The nanobody covered a face of a bacterial cold shock protein where β-strands displayed a patch of aromatic side chains, bordered by charged residues and loops.

Target sequence: MAVFLHSGCRTSGQNLREERKREAMPEGKVKWFNEQKGFGFIEKDEGGDVFVHYSAIQSSGFKTLYEGQRVSFEVQTGQKGPAAVNVKPI

Starting nanobody: QVQLQESGGGLVQAGGSLRLSCAASGSTIINYLMGWYRQAPGKQRELVAVIHSDFIYAADSVKGRFTISRDNAKNTVYLQMDSLRPEDTAVYYCNARDMDDPSIEYWGQGTQVTVSS

Predicted starting complex, target first:
Amino acid sequence: MAVFLHSGCRTSGQNLREERKREAMPEGKVKWFNEQKGFGFIEKDEGGDVFVHYSAIQSSGFKTLYEGQRVSFEVQTGQKGPAAVNVKPI
Amino acid sequence: QVQLQESGGGLVQAGGSLRLSCAASGSTIINYLMGWYRQAPGKQRELVAVIHSDFIYAADSVKGRFTISRDNAKNTVYLQMDSLRPEDTAVYYCNARDMDDPSIEYWGQGTQVTVSS
């Protein structure tokens, strides 16, 4: 039965492998976040603070952060300077 | 386009004071998140203080000693640094971030602050 050969998508193993391979996303703690202004800073575990704008928070509806909240993120650097993107609570 | 020029750095004895200035040109700073960052040798650049509208934040390591302020008529941001310590030694950078499009950010060239005992 060809129907039972849902090759690829269903058996890709993405549900069984929630951990990213060897790529470690930076993690940190929200130092503060001003909901009225829509920005804040994350204290990186590796040291230093990084700017976060609410639009970088990965959420379908609720885009805020709380002081002390643990998050994972990516750091955009280069010409634009360091900012957190793809910020997710953990 | 915004251009930022820092000034006011130099050598100062511990316990002393300096005032840094960041003169902006090319656009008014009213709508930008203005800030001071610093980078000591061998360390990552770290936030010192930011100002936006009536909002001010300063890092815990400088709170009570450093004061950020701005003069919109002069299009200039200041960092008053009091009770300076040797660990405050770093290159200090002015930063302007567009709050309408926060991916847009401008940096000054930096000014050296050296605090001796």
């Amino acid at each position: 039965m060809a129907v039972f050969l849902h090759s690829g998508c269903r058996t890709s193993g993405q549900n069984l492998r929630e951990e990213r391979k060897r790529e470690a996303m930076p993690e940190g703690k929200v130092k503060w976040f001003n909901e009225q202004k829509g920005f804040g800073f994350i204290e990186k575990d590796e040291g230093g603070d990084v700017f976060v704008h609410y639009s970088a928070i990965q959420s379908s509806g609720f885009k805020t952060l709380y002081e002390g909240q643990r998050v994972s993120f990516e750091v955009q650097t280069g010409q634009k300077g360091p900012a957190a993107v793809n910020v997710k609570p953990i | 386009q915004v251009q930022l020029q820092e000034s006011g750095g130099g050598l100062v004895q511990a316990g002393g004071s300096l005032r840094l200035s960041c003169a902006a040109s090319g656009s008014t700073i009213i709508n930008y998140l203005m800030g001071w960052y610093r980078q000591a040798p061998g360390k990552q650049r770290e936030l010192v203080a930011v100002i936006h509208s009536d909002f001010i934040y300063a890092a815990d390591s400088v709170k009570g000693r450093f004061t950020i302020s701005r003069d919109n008529a002069k299009n200039t941001v200041y960092l008053q640094m009091d009770s300076l310590r040797p660990e405050d030694t770093a290159v200090y950078y002015c930063n302007a971030r567009d709050m309408d499009d926060p991916s847009i950010e401008y940096w000054g060239q930096g000014t050296q602050v050296t605090v001796s005992s």

Residues were numbered sequentially along each chain, without an antibody numbering scheme. Every structure and effect described here came from computational prediction rather than measurement. Each variant was built on the best design so far, called the reference, and all mutations were in the binder.

## Variant 1: L33G

L33G lowered predicted binding relative to the reference. L33, in CDR1, had rested against target F39 and F51. With glycine there, no reliable complex emerged, suggesting that these rings needed a hydrophobic side chain to cover them.

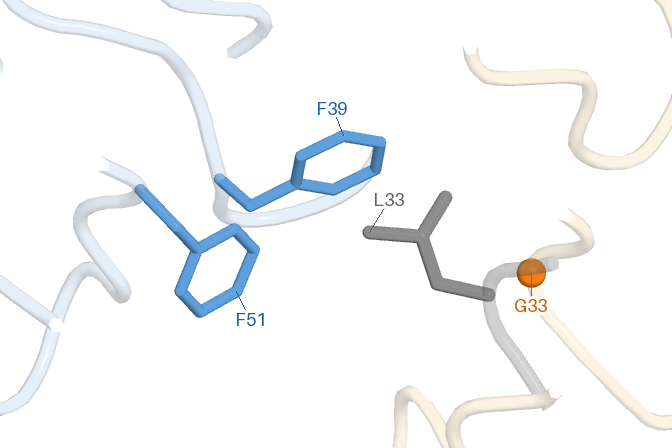
L33G near target F39 and F51, with the old side chain gray, the new residue orange and target residues blue. Each close-up shows one of several predicted models, with close polar atoms joined by dashes; some don't hold up in repeat predictions, and the text doesn't count them.

## Variant 2: F55M/Y57F/R97M/E105L

F55M/Y57F/R97M/E105L was predicted to be unfavorable for binding. In CDR2, F55 had touched target W32, N34, K37 and F39, and Y57 had touched K31 and W32. In CDR3, R97 and E105 had hydrogen-bonded to the target backbone at P82 and G81, respectively, which their nonpolar replacements could not do. The variant had no dependable pose, and no single mutation could be blamed.

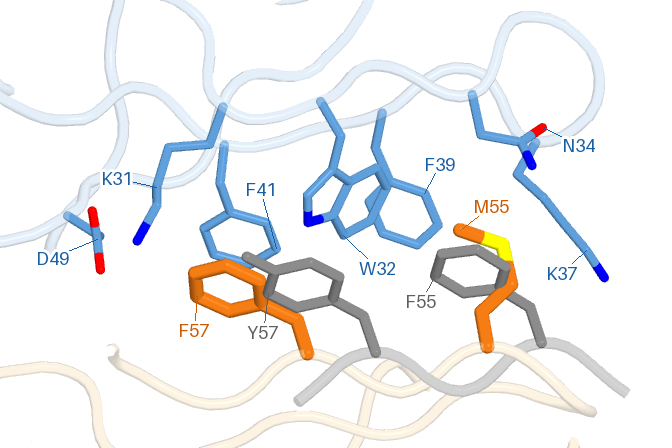
F55M and Y57F near target K31, W32, N34, K37 and F39.

## Variant 3: H52Q

The H52Q form was predicted to grip the target about as tightly as the reference. H52, in CDR2, had only grazed target K37, and glutamine merely brushed K37 and F39. Gains and losses elsewhere apparently balanced, and histidine stayed.

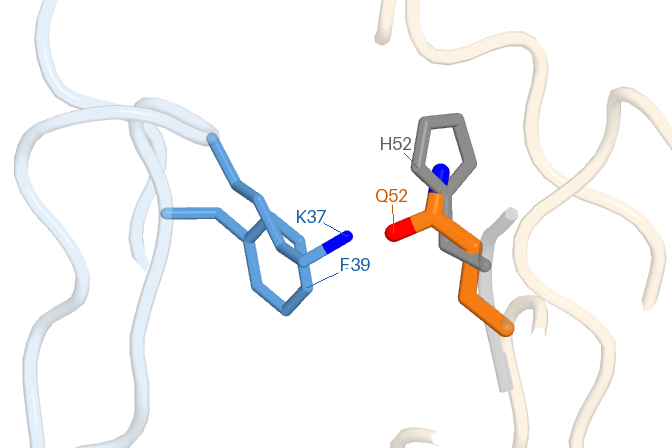
H52Q beside target K37 and F39.

## Variant 4: L33I/D54W/F55D/Y57E

With L33I/D54W/F55D/Y57E, predicted binding fell, and the binder could not be placed with confidence. D54 had made no stable contact, but the other residues had covered the aromatic patch. Carboxylates at 55 and 57 probably suited target W32 poorly, although the accompanying mutations may also have contributed.

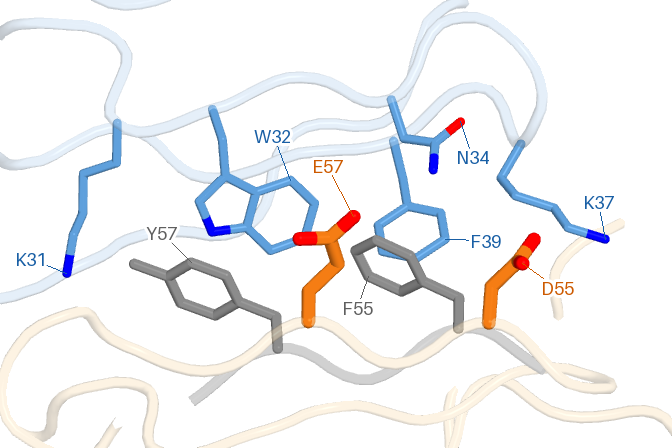
F55D and Y57E near target K31, W32, N34, K37 and F39.

## Variant 5: H52Y/E105A

H52Y/E105A was favorable for predicted binding and became the reference. Tyrosine lay against target K37 and F39, where histidine had hardly reached. Alanine gave up the glutamate's hydrogen bond to target G81 and only skimmed K80 and G81. The framework also engaged, with binder Y37 meeting target F41, Q44 meeting G47, and the L47 backbone bonding to D49. The larger ring plausibly helped, but neither mutation was tested alone.

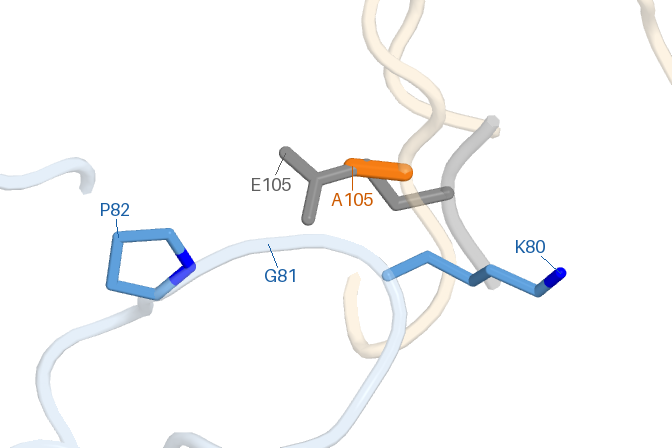
E105A beside target K80, G81 and P82.

## Variant 6: P102N

The P102N form was expected to hold the target less tightly. P102, in CDR3, had sat against target F51 and H53, whereas asparagine left no convincing pose. A polar amide was probably a poor partner for those rings.

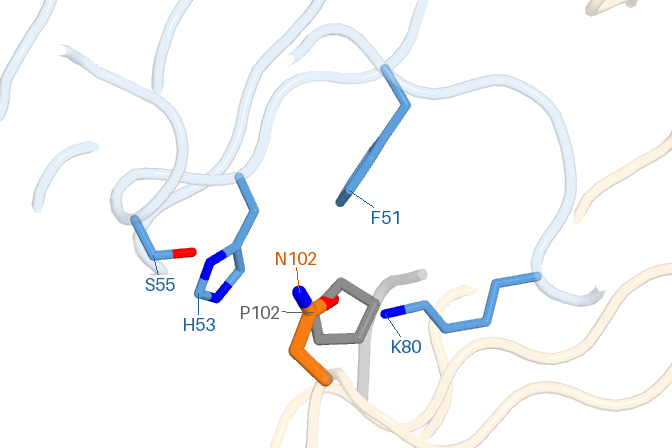
P102N near target F51, H53, S55 and K80.

## Variant 7: D54A/M99W

D54A/M99W reduced predicted binding and gave no trustworthy complex. In the current reference, D54 formed a salt bridge with target K37, while M99, in CDR3, lay on F39 and F51. Losing the charge, crowding the rings with tryptophan, or both could have been responsible.

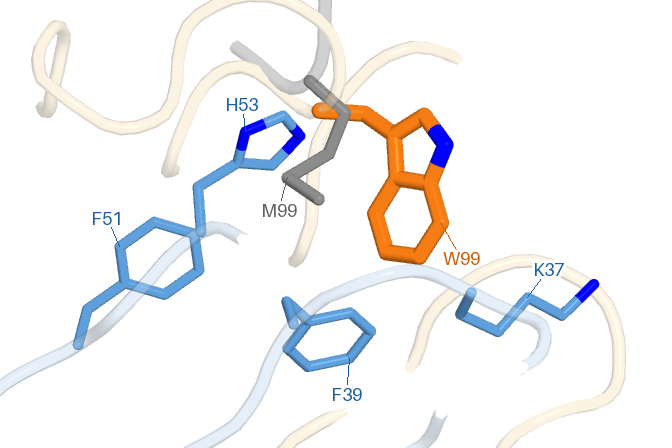
M99W near target K37, F39, F51 and H53, with the variant laid onto the earlier design's pose.

## Variant 8: F55H/M99L

F55H/M99L was computed to be unfavorable. Leucine preserved the contacts with target F39 and F51 and added a backbone hydrogen bond to H53. The smaller, more polar histidine, however, made none of phenylalanine's contacts around target W32. The framework contacts gained in variant 5 also gave way to others. Position 55 seemed the likelier cause, though it was not isolated.

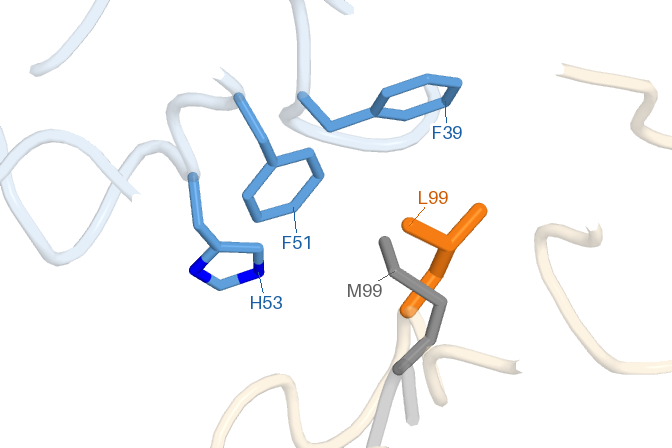
M99L beside target F39, F51 and H53.

## Variant 9: S53D/S103F

The S53D/S103F form was predicted to grip more tightly and was carried forward. Both serines had been marginal at the interface. In CDR2, D53 now formed a salt bridge with target K37, and in CDR3, F103 reached target A83. Either the charge pairing or the added nonpolar contact could have explained the gain.

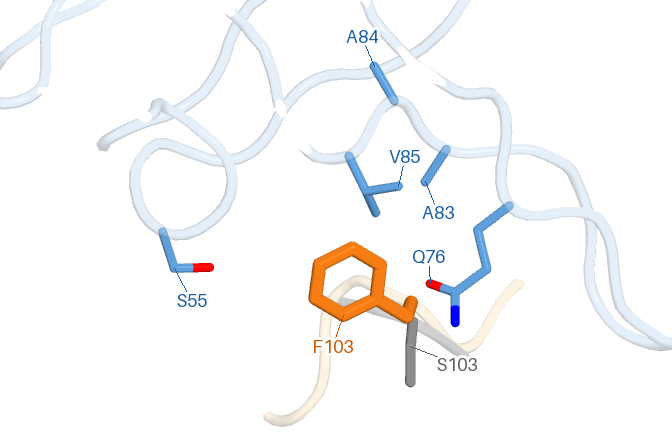
S103F near target S55, Q76, A83, A84 and V85.

## Variant 10: Y57R

Y57R raised predicted binding and gave the next reference. Arginine lay against target W32 as tyrosine had, but its positive charge could favor a cation–π interaction with the indole. Elsewhere, binder R45 gained a backbone hydrogen bond with target D49, while L33 lost a contact with F41. The benefit belonged to this mutation, although its mechanism remained an inference.

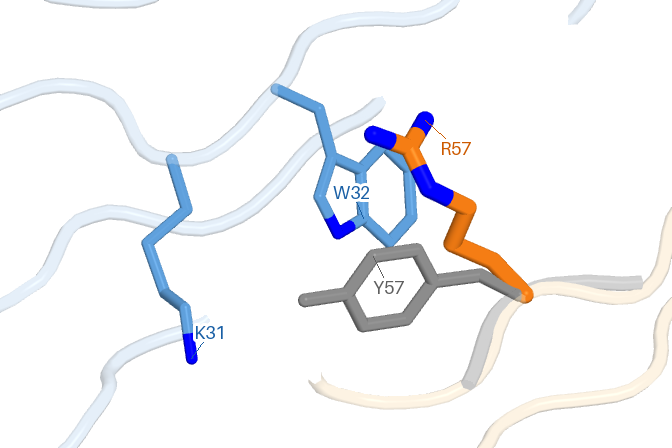
Y57R beside target K31 and W32.

## Variant 11: D54N/F55Y/F103L/A105L

D54N/F55Y/F103L/A105L was strongly unfavorable for predicted binding. N54 kept a hydrogen bond to target K37 in place of the salt bridge, and L103 lost the ring's close fit against A83 and V85. Y55 retained its predecessor's contacts and added K37, while L105 met target G81. The backbone bond between binder R45 and target D49 disappeared. Several individually modest changes may have added up.

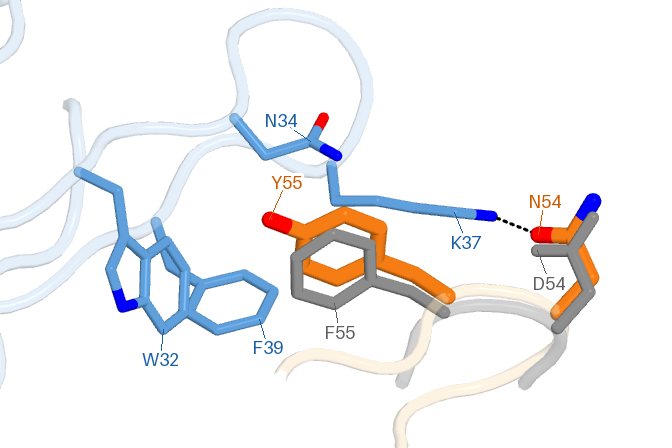
F55Y and D54N near target W32, N34, K37 and F39.

## Variant 12: L33F

The L33F form had a weaker predicted grip. Phenylalanine kept the contacts with target F39 and F51 and added F41, so the contacts alone did not explain the decline. Together with L33G, this suggested that leucine's size and shape suited the site.

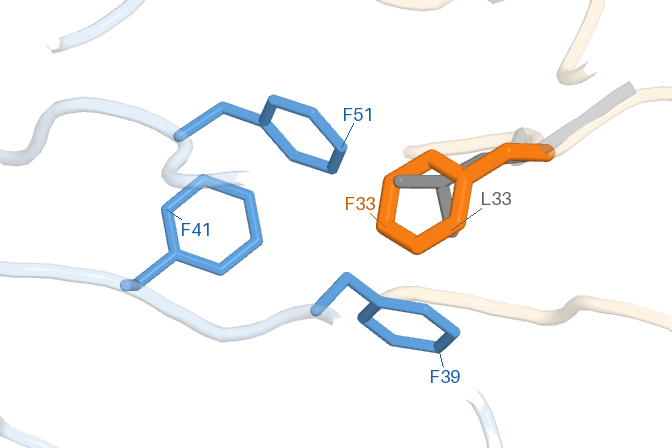
L33F beside target F39, F41 and F51.

## Variant 13: R57Y/A105E

Under R57Y/A105E, predicted binding dropped sharply. Both mutations restored starting residues. Tyrosine still touched target W32, and glutamate met G81 without its original hydrogen bond. The framework lost contacts with target F41 and D49. The result agreed with the advantage of arginine in variant 10, while the glutamate's share remained uncertain.

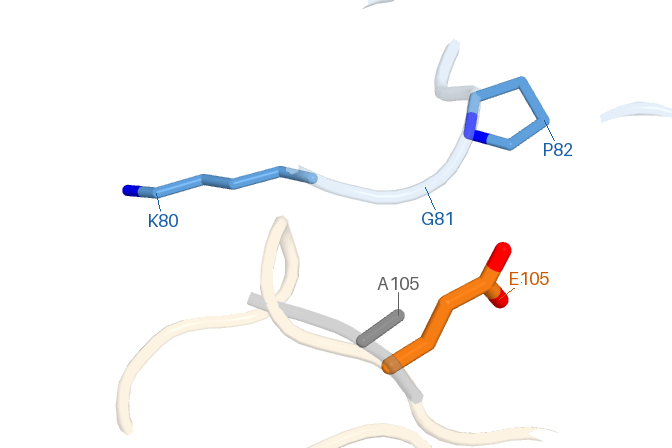
A105E beside target K80, G81 and P82.

## Variant 14: D101N

D101N was neutral for predicted binding and was not kept. Neither side chain at this CDR3 position engaged the target consistently, which probably made the charge dispensable.

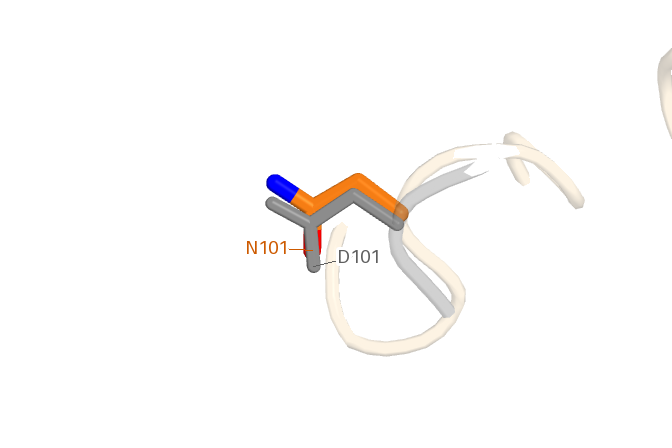
D101N, with no target residue close enough to be drawn.

## Variant 15: I30S

The I30S form was expected to bind about as tightly as the reference. This CDR1 position made no lasting target contact with either residue, and isoleucine was retained.

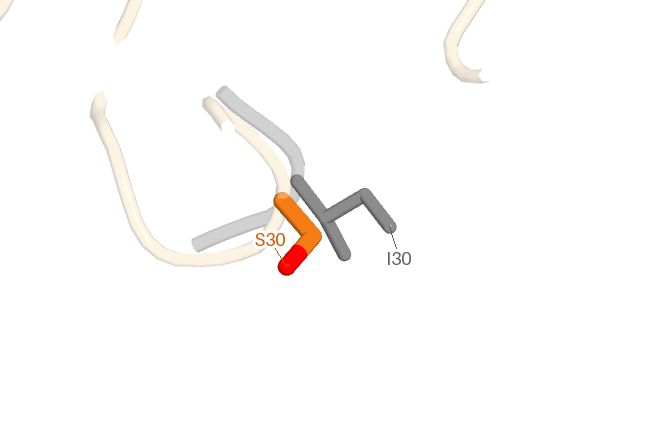
I30S, with no target residue near enough to be shown.

## Variant 16: N31D/D101N/P102I/I104T

N31D/D101N/P102I/I104T increased predicted binding and replaced the reference. Binder positions 31 and 101 remained out of steady contact. I102 preserved proline's nonpolar contact with target F51 and H53. T104 settled against target Q79, whereas isoleucine had only grazed K80, and binder R97 gained a hydrogen bond to the target G81 backbone. A better fit of CDR3 against this loop was plausible, but no single mutation could be credited.

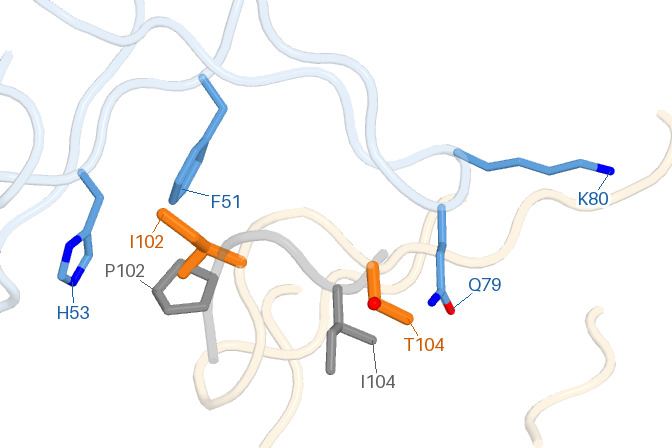
P102I and I104T near target F51, H53, Q79 and K80.

## Variant 17: R57Y/I102P/T104I/A105E

R57Y/I102P/T104I/A105E was predicted to be highly unfavorable. Y57 and P102 kept the contacts of the residues they replaced. However, I104 left target Q79, and glutamate at 105 touched G81 but lost alanine's backbone hydrogen bond with Q79. Binder R45 again lost its bond to target D49. Since R57Y/A105E had already caused a large decline, the effects at 102 and 104 could not be separated out.

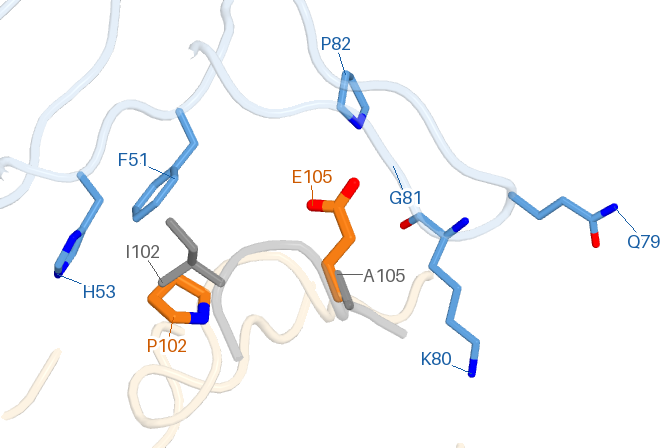
I102P and A105E near target F51, H53, Q79, K80, G81 and P82.

## What the target wanted

Variant 16 was the best design overall, with a confidently modelled interface and far better predicted binding than the start. It carried N31D/H52Y/S53D/Y57R/D101N/P102I/S103F/I104T/E105A.

Final nanobody: QVQLQESGGGLVQAGGSLRLSCAASGSTIIDYLMGWYRQAPGKQRELVAVIYDDFIRAADSVKGRFTISRDNAKNTVYLQMDSLRPEDTAVYYCNARDMDNIFTAYWGQGTQVTVSS

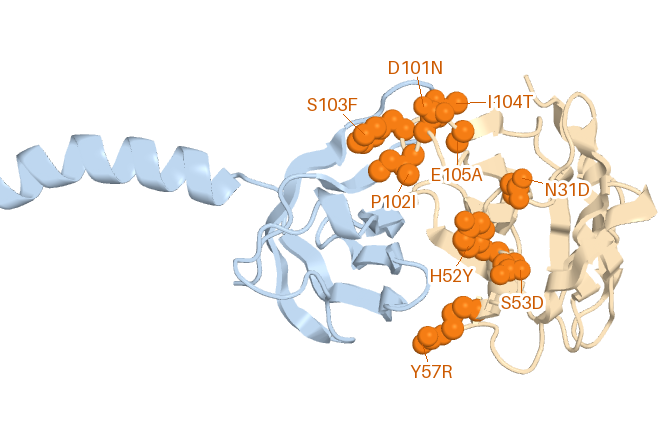
The final complex, with the target pale blue, the binder pale orange and side chains that differ from the start as orange spheres.

The predictions favored well-fitted hydrophobic cover for the target's aromatic patch: binder L33 and M99 on F39 and F51, proline or isoleucine at 102 on F51 and H53, and V50 and F55 around W32. Arginine at 57 outperformed tyrosine against W32, and framework Y37 and L47 covered target F41.

At the edges, the favored designs surrounded target K37 with an aromatic Y52 and acidic D53 and D54, and placed F103 on target A83 and V85. Binder R97, T104 and a small A105 followed the target's Q79–P82 loop, largely through hydrogen bonds to its backbone. Most of these preferences came from combined mutations and were correspondingly less certain.

The predictions argued against glycine or phenylalanine at binder position 33 and asparagine at 102. Less directly, they disfavored replacing F55, removing the charge at 54, and placing tryptophan at 99 or larger side chains at 105. The substitutions tried alone at 30 and 101, outside the contact surface, made little difference.